The target is a bacterial Rieske domain-containing protein, from a family known for carrying iron–sulfur clusters. Its site combines charged loop residues, including Arg34, Glu58 and Arg73, with a nonpolar patch around Val60 and Leu78.

Target sequence: MSQRIKMCQVNELPAGRVVEKRIMARRVAVFNDRGTFYAIESDCKHMKASLAAGEVAEGVVTCRWHQWKYDLRTGECLGRPGMRLRTYPVEIVDDTIILVV

The binder is an antibody Fv, numbered sequentially along each chain.

Starting design: VH: EVQLQESGPSLVKPSQTLSLTCSVTGDSITSTEWSWIRKFPGNKLEYMGYINSAGSTNYHPSLKSRISITRDTSKNQYYLQLNSVTTEDTATYYCARDGLSYWGQGTSVTVSS VL: DIVLTQSPATLSVTPGDSVSLSCRASQSIDVYLHWYQQKSHESPRLLIKYISTRESGIPSRFSGSGSGTDFTLSINSVETEDFGMYFCQQSRNDPYTFGGGTKLEIK

Structure prediction before any mutation:
């Protein structure tokens, strides 16, 4: 069954900001990109650097270590077919950002 | 599957307000951002603006004084309102989901006396 | 506004030919270049996102390449269903802008 995890309040995650939590064996980050929230596993496929420290712009997160880029909507690594991060649904309930696992 | 469908008048008189509806099925309109795009005669596409998950909007600067994008979450619909239209607003209007991966079928609007 | 210039305006080919469509940006747009196909009486369809990532369901004969300001959509062995309009679009800066299109037509 899916579980719902409170991540933070909407006003605590302004555009361009990130919140990260460890969920079981994975780190999961929620990104605010232009007022829309996306959740992906935050360990970069290259060196497991946290994508929460990366740059977010226009649907893409860039890992700060070696500049690998991921589509926030699908988790796809740009330019590297077959490399994909897990994505998670996000819900907003009473101004609370909820991660669905 | 996600589906979008535009609806509204096909003919609007100059100086009136163009009002269009995008009906969405297969996804919630609060889950992502939703856009309006138009295609003029001669195959020119213009990105008009969007409404995001939080209900905030962003508009093409040339339209900012006369455009409004709103939504009704209970009906799972979002809307385009374009005030003070002229014949230059004659176009096919599309609604589209986030990243422009899903588009409606389009609705043709003519602005004419 | 970032201007995207597509060339050629029209490309007449026989099915089976391989073709390349050009899109040039007035300034660097990093990876934020996307390609759409629009057939007659249809809505635009996203083909390629972020220069080279094919959208799900798009045949492998479509590929994208380029960097910075110069981008190319390649179609290897054009099929009859490929004829129509092709547009590039940038999402680097607001407002998002589209190129003027290339018409791919049967010779």
């Amino acid at each position: 069954m899916s579980q719902r995890i409170k991540m933070c309040q909407v006003n605590e995650l302004p555009a361009g900001r990130v919140v990260e939590k460890r969920i079981m064996a994975r780190r999961v980050a929620v990104f605010n990109d232009r007022g829309t929230f996306y959740a992906i596993e935050s360990d970069c496929k290259h060196m497991k650097a946290s994508l929460a420290a990366g740059e977010v712009a226009e649907g893409v997160v860039t890992c700060r270590w070696h500049q690998w880029k991921y589509d926030l909507r699908t988790g796809e690594c740009l330019g590297r077919p077959g490399m994909r991060l897990r994505t998670y649904p996000v819900e907003i309930v009473d101004d609370t950002i909820i991660l669905v696992v | 599957e996600v589906q979008l469908q535009e609806s509204g008048p096909s003919l609007v008189k100059p100086s009136q307000t163009l009002s269009l509806t995008c009906s969405v099925t297969g996804d919630s309109i609060t889950s992502t951002e939703w856009s309006w795009i138009r295609k003029f005669p001669g195959n020119k596409l213009e990105y008009m603006g969007y409404i995001n998950s939080a209900g905030s909007t962003n508009y093409h600067p040339s339209l900012k004084s006369r455009i409004s994008i709103t939504r009704d979450t209970s009906k799972n619909q979002y809307y385009l309102q374009l005030n003070s239209v002229t014949t230059e607003d004659t176009a096919t209007y599309y609604c589209a989901r986030d990243g422009l991966s899903y588009w409606g079928q389009g609705t043709s609007v003519t602005v004419s006396s | 506004d970032i201007v995207l210039t597509q060339s050629p305006a029209t490309l007449s080919v026989t099915p089976g030919d391989s073709v390349s469509l050009s899109c040039r940006a007035s300034q660097s747009i990093d990876v934020y270049l996307h390609w759409y196909q629009q057939k007659s009486h249809e809505s635009p369809r996203l083909l390629i996102k972020y220069i080279s990532t094919r959208e799900s369901g798009i045949p492998s004969r479509f590929s994208g390449s380029g960097s910075g300001t110069d981008f190319t959509l390649s179609i290897n062995s054009v099929e009859t269903e490929d004829f129509g309009m092709y547009f590039c679009q940038q999402s680097r800066n607001d407002p998002y802008t589209f190129g003027g299109g290339t018409k791919l037509e049967i010779k």

All structures and binding outcomes here are computed, and none has been tested experimentally.

## Light-chain 49 and 50

Putting asparagine in place of light-chain Lys49 and valine in place of Tyr50 should make binding much weaker. Framework Lys49 forms salt bridges with target Asp71 and Glu76, while Tyr50, in CDR-L2, lies against target Val60, Asp71 and Leu78. The mutant has no reliable pose, and either loss could be responsible.

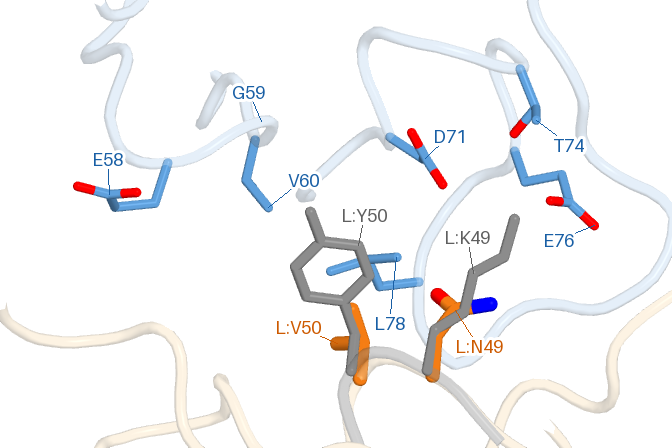
Light-chain Asn49 and Val50 overlaid on the earlier pose near target Val60 and Asp71, with old side chains gray, new ones orange and target residues blue. In every panel, a dashed line is a polar contact in that particular model; the discussion ignores those that don't recur across predictions.

## Light-chain 50

A mutant with alanine in place of light-chain Tyr50 is predicted to be far weaker than the starting design. No dependable pose emerges. Besides packing, tyrosine hydrogen-bonds to target Arg73 and the Glu58 backbone, and a methyl group presumably cannot cover either role.

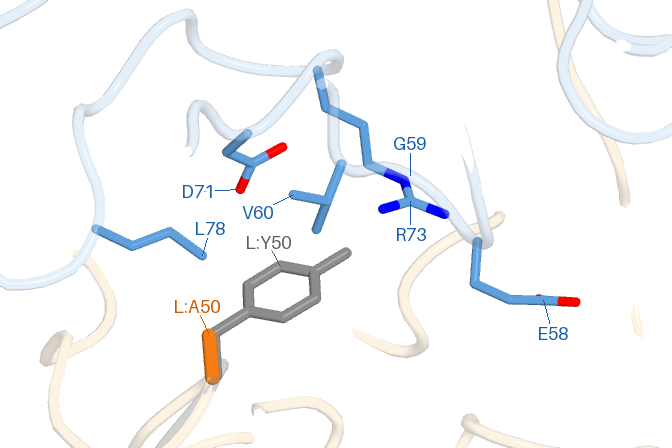
Light-chain Ala50 overlaid on the earlier pose near target Val60 and Arg73.

## Both chains at 32, with two others

Methionine in place of heavy-chain Thr32 and glutamine in place of Ser53, with phenylalanine in place of light-chain Tyr32 and leucine in place of Lys49, bring a large predicted regression. The heavy-chain originals only graze the target, but the light chain gives up a hydrogen-bonding hydroxyl and a positive charge. With the pose uncertain, blame cannot be assigned.

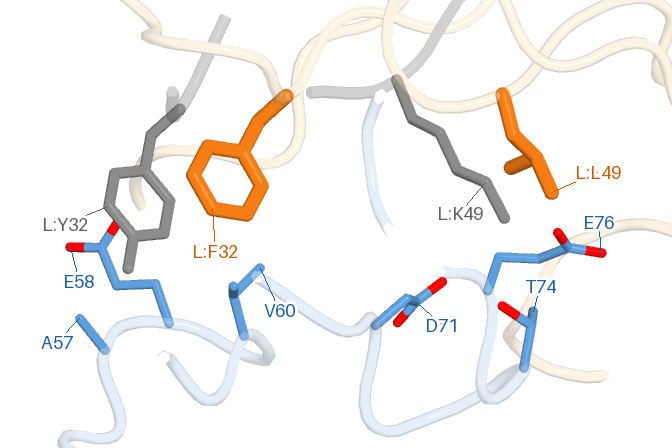
Light-chain Phe32 and Leu49 near target Ala57 and Asp71.

## Light-chain 50 and 91

With arginine in place of light-chain Tyr50 and asparagine in place of Ser91, predicted binding is greatly diminished. No convincing pose results. Ser91 scarcely reaches target Glu58, so losing the tyrosine is the likelier cause.

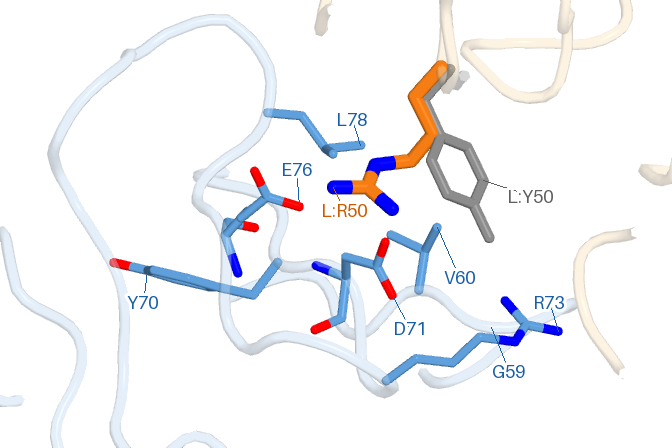
Light-chain Arg50 overlaid on the earlier pose near target Asp71 and Arg73.

## Heavy-chain 53

With tyrosine in place of heavy-chain Ser53, modelled binding falls sharply. This CDR-H2 serine brushes target Gly35, Thr36 and Phe37. The mutant finds no settled pose, perhaps because a rigid ring does not fit there.

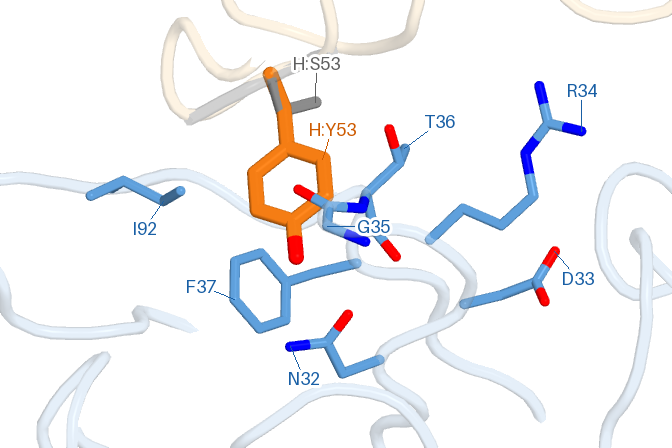
Heavy-chain Tyr53 overlaid on the earlier pose near target Thr36 and Phe37.

## Heavy-chain 53 again

Consider glutamine in place of heavy-chain Ser53: it greatly helps predicted binding. Where serine hardly touched, glutamine packs against target Thr36 and Ile92 and hydrogen-bonds to the backbones of Phe37 and Val90, while its own backbone bonds to Gly35 and Thr36. A flexible amide, both donor and acceptor, appears well suited to these exposed strand backbones. This becomes the best design so far.

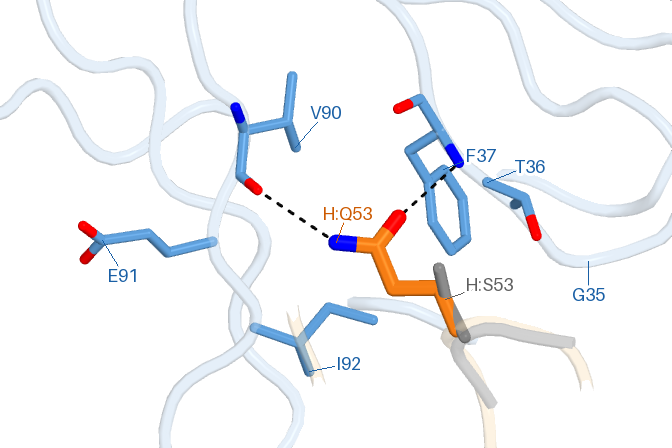
Heavy-chain Gln53 beside target Phe37, Val90 and Ile92.

## Light-chain 96

Phenylalanine in place of light-chain Tyr96 should weaken binding severely. The CDR-L3 tyrosine hydrogen-bonds to target Arg34 and Glu58. Removing just its hydroxyl leaves no reliable pose, suggesting that this charged spot needs a polar partner.

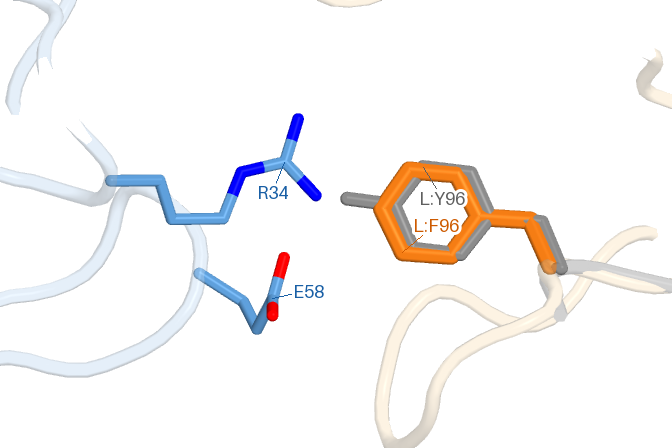
Light-chain Phe96 overlaid on the earlier pose near target Arg34 and Glu58.

## Light-chain 49 and 53

A mutant with leucine in place of light-chain Lys49 and asparagine in place of Thr53 is expected to bind far more weakly than the best design so far. Its pose is uncertain. Thr53 only skims the target, so the lost salt bridges to target Asp71 and Glu76 are the more plausible cause.

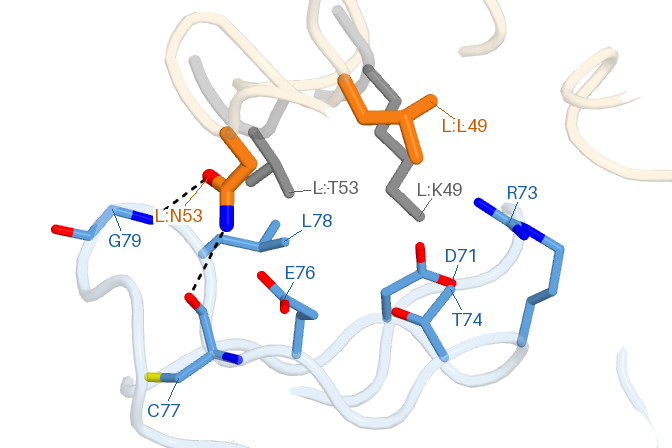
Light-chain Leu49 and Asn53 near target Asp71, Glu76 and Leu78.

## Heavy-chain 53 and light-chain 32

Alanine in place of heavy-chain Gln53, with histidine in place of light-chain Tyr32, is a major predicted setback. Alanine keeps only the packing against target Thr36 and loses glutamine's hydrogen bonds. Histidine, in CDR-L1, gains a bond to the target's Glu58 backbone but loses contact with Val60. Both replacements may contribute.

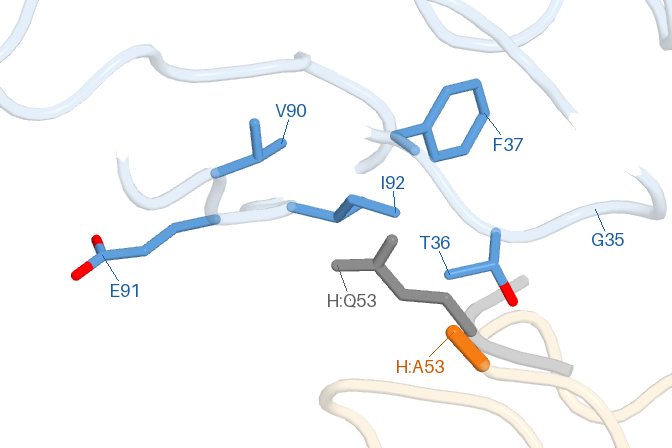
Heavy-chain Ala53 beside target Thr36, Phe37 and Ile92.

## Heavy-chain 53 and 98, light-chain 32 and 54

Given tyrosine in place of heavy-chain Gln53 and tryptophan in place of Asp98, plus arginine in place of light-chain Tyr32 and leucine in place of Arg54, predicted binding is heavily reduced. No credible pose remains. Besides glutamine's network, the mutant forfeits the CDR-H3 aspartate's salt bridge with target Arg73 and hydrogen bond to Tyr38.

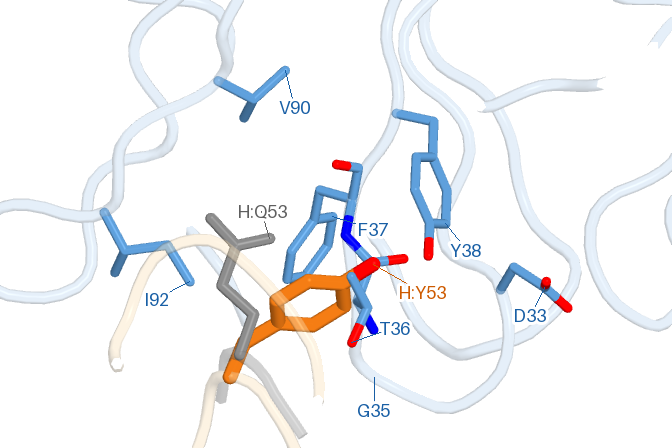
Heavy-chain Tyr53 overlaid on the earlier pose near target Phe37 and Ile92.

## Light-chain 32 and 53

With phenylalanine in place of light-chain Tyr32 and valine in place of Thr53, modelled binding rises. The ring still packs against target Ala57, Glu58 and Val60, though its hydrogen bond to the Ala57 backbone disappears, as does the salt bridge from heavy-chain Glu33 to target Arg34. Valine now rests on target Glu76 and Leu78, and this added packing may outweigh the losses. Both replacements are carried forward.

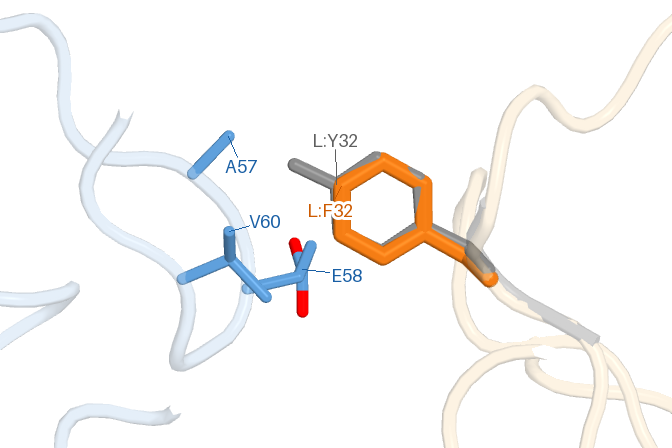
Light-chain Phe32 beside target Ala57, Glu58 and Val60.

## Light-chain 32 and 52

Take serine in place of light-chain Phe32 and aspartate in place of Ser52: together they badly hurt predicted binding. The pose becomes unreliable. Ser52 merely grazes target Gly79, so removing the ring probably matters more.

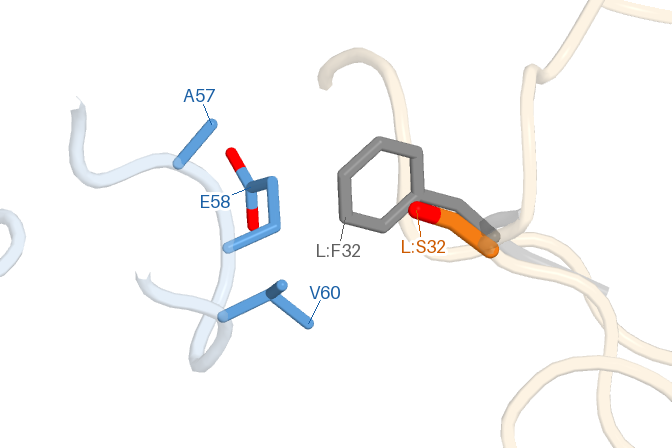
Light-chain Ser32 overlaid on the earlier pose near target Ala57 and Val60.

## Heavy-chain 53, 54 and 99, light-chain 32

Introducing tyrosine in place of heavy-chain Gln53, aspartate in place of Ala54 and serine in place of Gly99, with arginine in place of light-chain Phe32, should make binding far weaker. No firm pose emerges. Glutamine's hydrogen bonds and phenylalanine's packing are sacrificed together, so their effects cannot be separated.

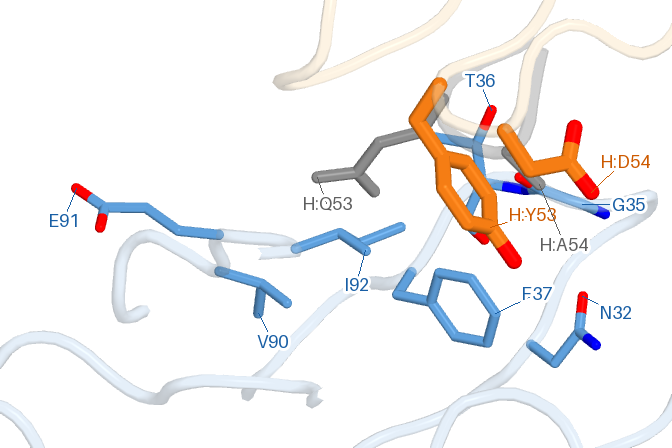
Heavy-chain Tyr53 and Asp54 overlaid on the earlier pose near target Gly35 and Phe37.

## Heavy-chain 98, light-chain 32, 50 and 96

This mutant has glycine in place of heavy-chain Asp98 and, on the light chain, leucine in place of Phe32, glutamate in place of Tyr50 and serine in place of Tyr96. It is predicted to be much the weaker binder. Three rings around target Glu58 and a salt bridge to Arg73 go at once, which plausibly explains the lack of a dependable pose.

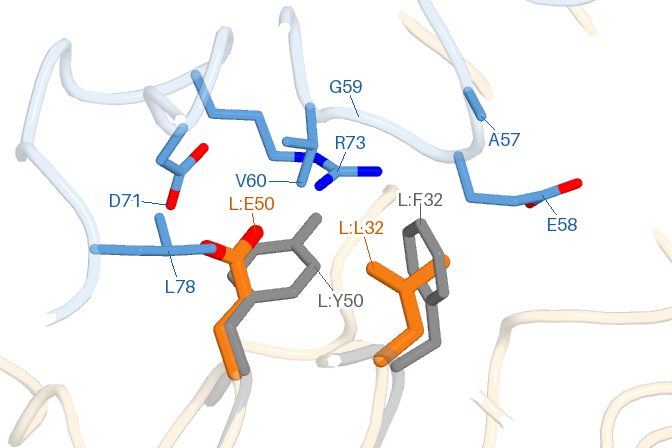
Light-chain Leu32 and Glu50 overlaid on the earlier pose near target Glu58 and Val60.

## Light-chain 32

Isoleucine in place of light-chain Phe32 is a predicted step back from the best design so far. It only brushes target Ala57, Glu58 and Val60, and neighbouring light-chain Val31 loses its packing on target Leu78. Hydrophobicity alone seems insufficient without the ring's reach and flat face.

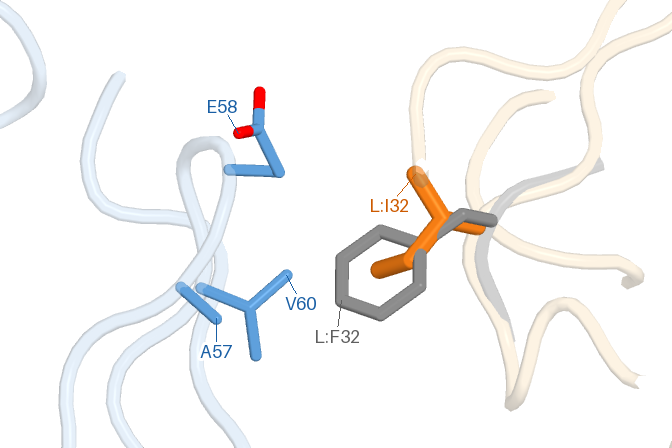
Light-chain Ile32 beside target Ala57, Glu58 and Val60.

## Heavy-chain 53 and 98

With tyrosines in place of heavy-chain Gln53 and Asp98, expected binding is greatly diminished, and the pose is uncertain. Tyrosine at 53 has already fared poorly alone, and at 98 it offers no charge to pair with target Arg73.

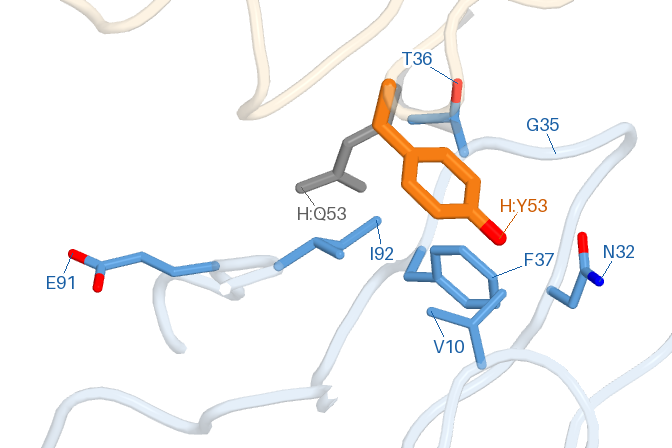
Heavy-chain Tyr53 overlaid on the earlier pose near target Thr36 and Ile92.

## Heavy-chain 33 and 54, light-chain 29 and 31

With isoleucines in place of heavy-chain Glu33, heavy-chain Ala54 and light-chain Val31, and valine in place of light-chain Ile29, computed binding rises. Ile33 trades a hydrogen bond to target Thr36 for packing on Arg34 and Thr36. Ile54 trades a backbone bond to target Gly35 for packing on Phe37. Ile31 keeps target Lys69 and meets Val60 rather than Leu78, while Val29 makes no steady contact. Heavy-chain Asp98 also gains a salt bridge with target Arg34. No replacement can be credited alone, and all four are kept.

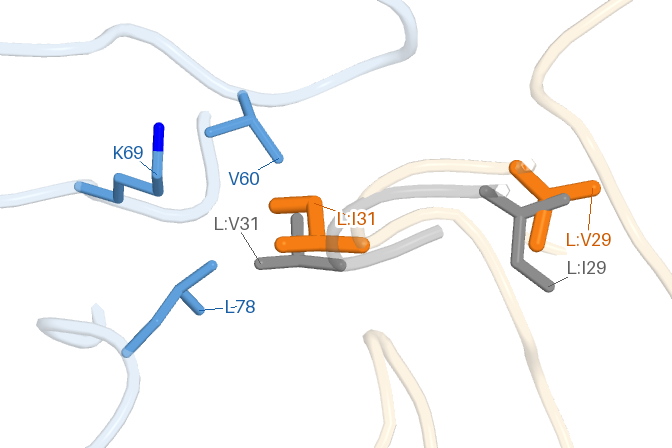
Light-chain Ile31 and Val29 with target Val60, Lys69 and Leu78.

## Heavy-chain 53 and 58, light-chain 29 and 32

Consider alanine in place of heavy-chain Gln53 and tyrosine in place of Asn58, with isoleucine in place of light-chain Val29 and glycine in place of Phe32: they severely hurt predicted binding. Alanine holds only target Thr36, and glycine abandons the ring's packing, while the other two positions make no lasting contact. Light-chain Ser91 and Arg92 take over from Tyr96 at target Glu58, apparently without compensating.

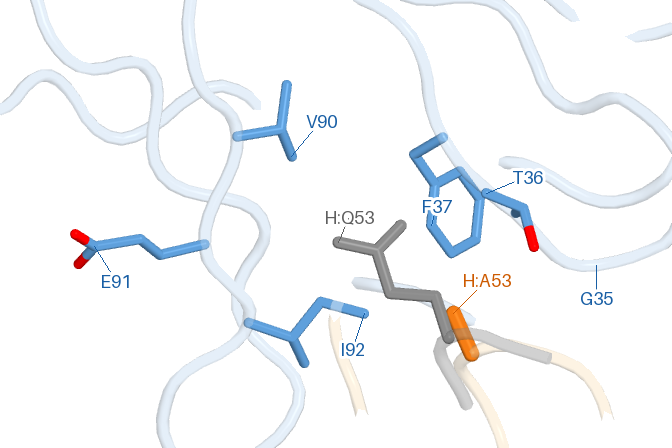
Heavy-chain Ala53 beside target Phe37, Val90 and Ile92.

## What the target asks of a binder

The best design overall carries heavy-chain Ile33, Gln53 and Ile54 with light-chain Val29, Ile31, Phe32 and Val53. It is predicted to bind far better than the start, through a confidently modelled interface.

Final design: VH: EVQLQESGPSLVKPSQTLSLTCSVTGDSITSTIWSWIRKFPGNKLEYMGYINQIGSTNYHPSLKSRISITRDTSKNQYYLQLNSVTTEDTATYYCARDGLSYWGQGTSVTVSS VL: DIVLTQSPATLSVTPGDSVSLSCRASQSVDIFLHWYQQKSHESPRLLIKYISVRESGIPSRFSGSGSGTDFTLSINSVETEDFGMYFCQQSRNDPYTFGGGTKLEIK

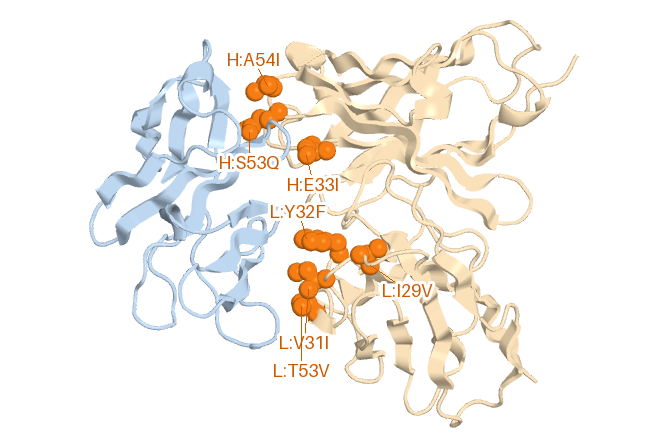
The final complex, with the target pale blue, the binder pale orange and the replaced side chains as orange spheres.

The predictions favor glutamine at heavy-chain 53 to engage the target's strand backbones, tyrosines at light-chain 50 and 96 for packing and hydrogen bonds around target Glu58, and an aromatic ring at light-chain 32. They also favor keeping heavy-chain Asp98 opposite the target's arginines and light-chain Lys49 opposite its carboxylates, although neither was replaced alone. Branched nonpolar residues at heavy-chain 33 and 54 and light-chain 31 and 53 appear helpful in combination. They argue against tyrosine at heavy-chain 53, shrinking the light-chain rings, and removing the hydroxyl from light-chain Tyr96.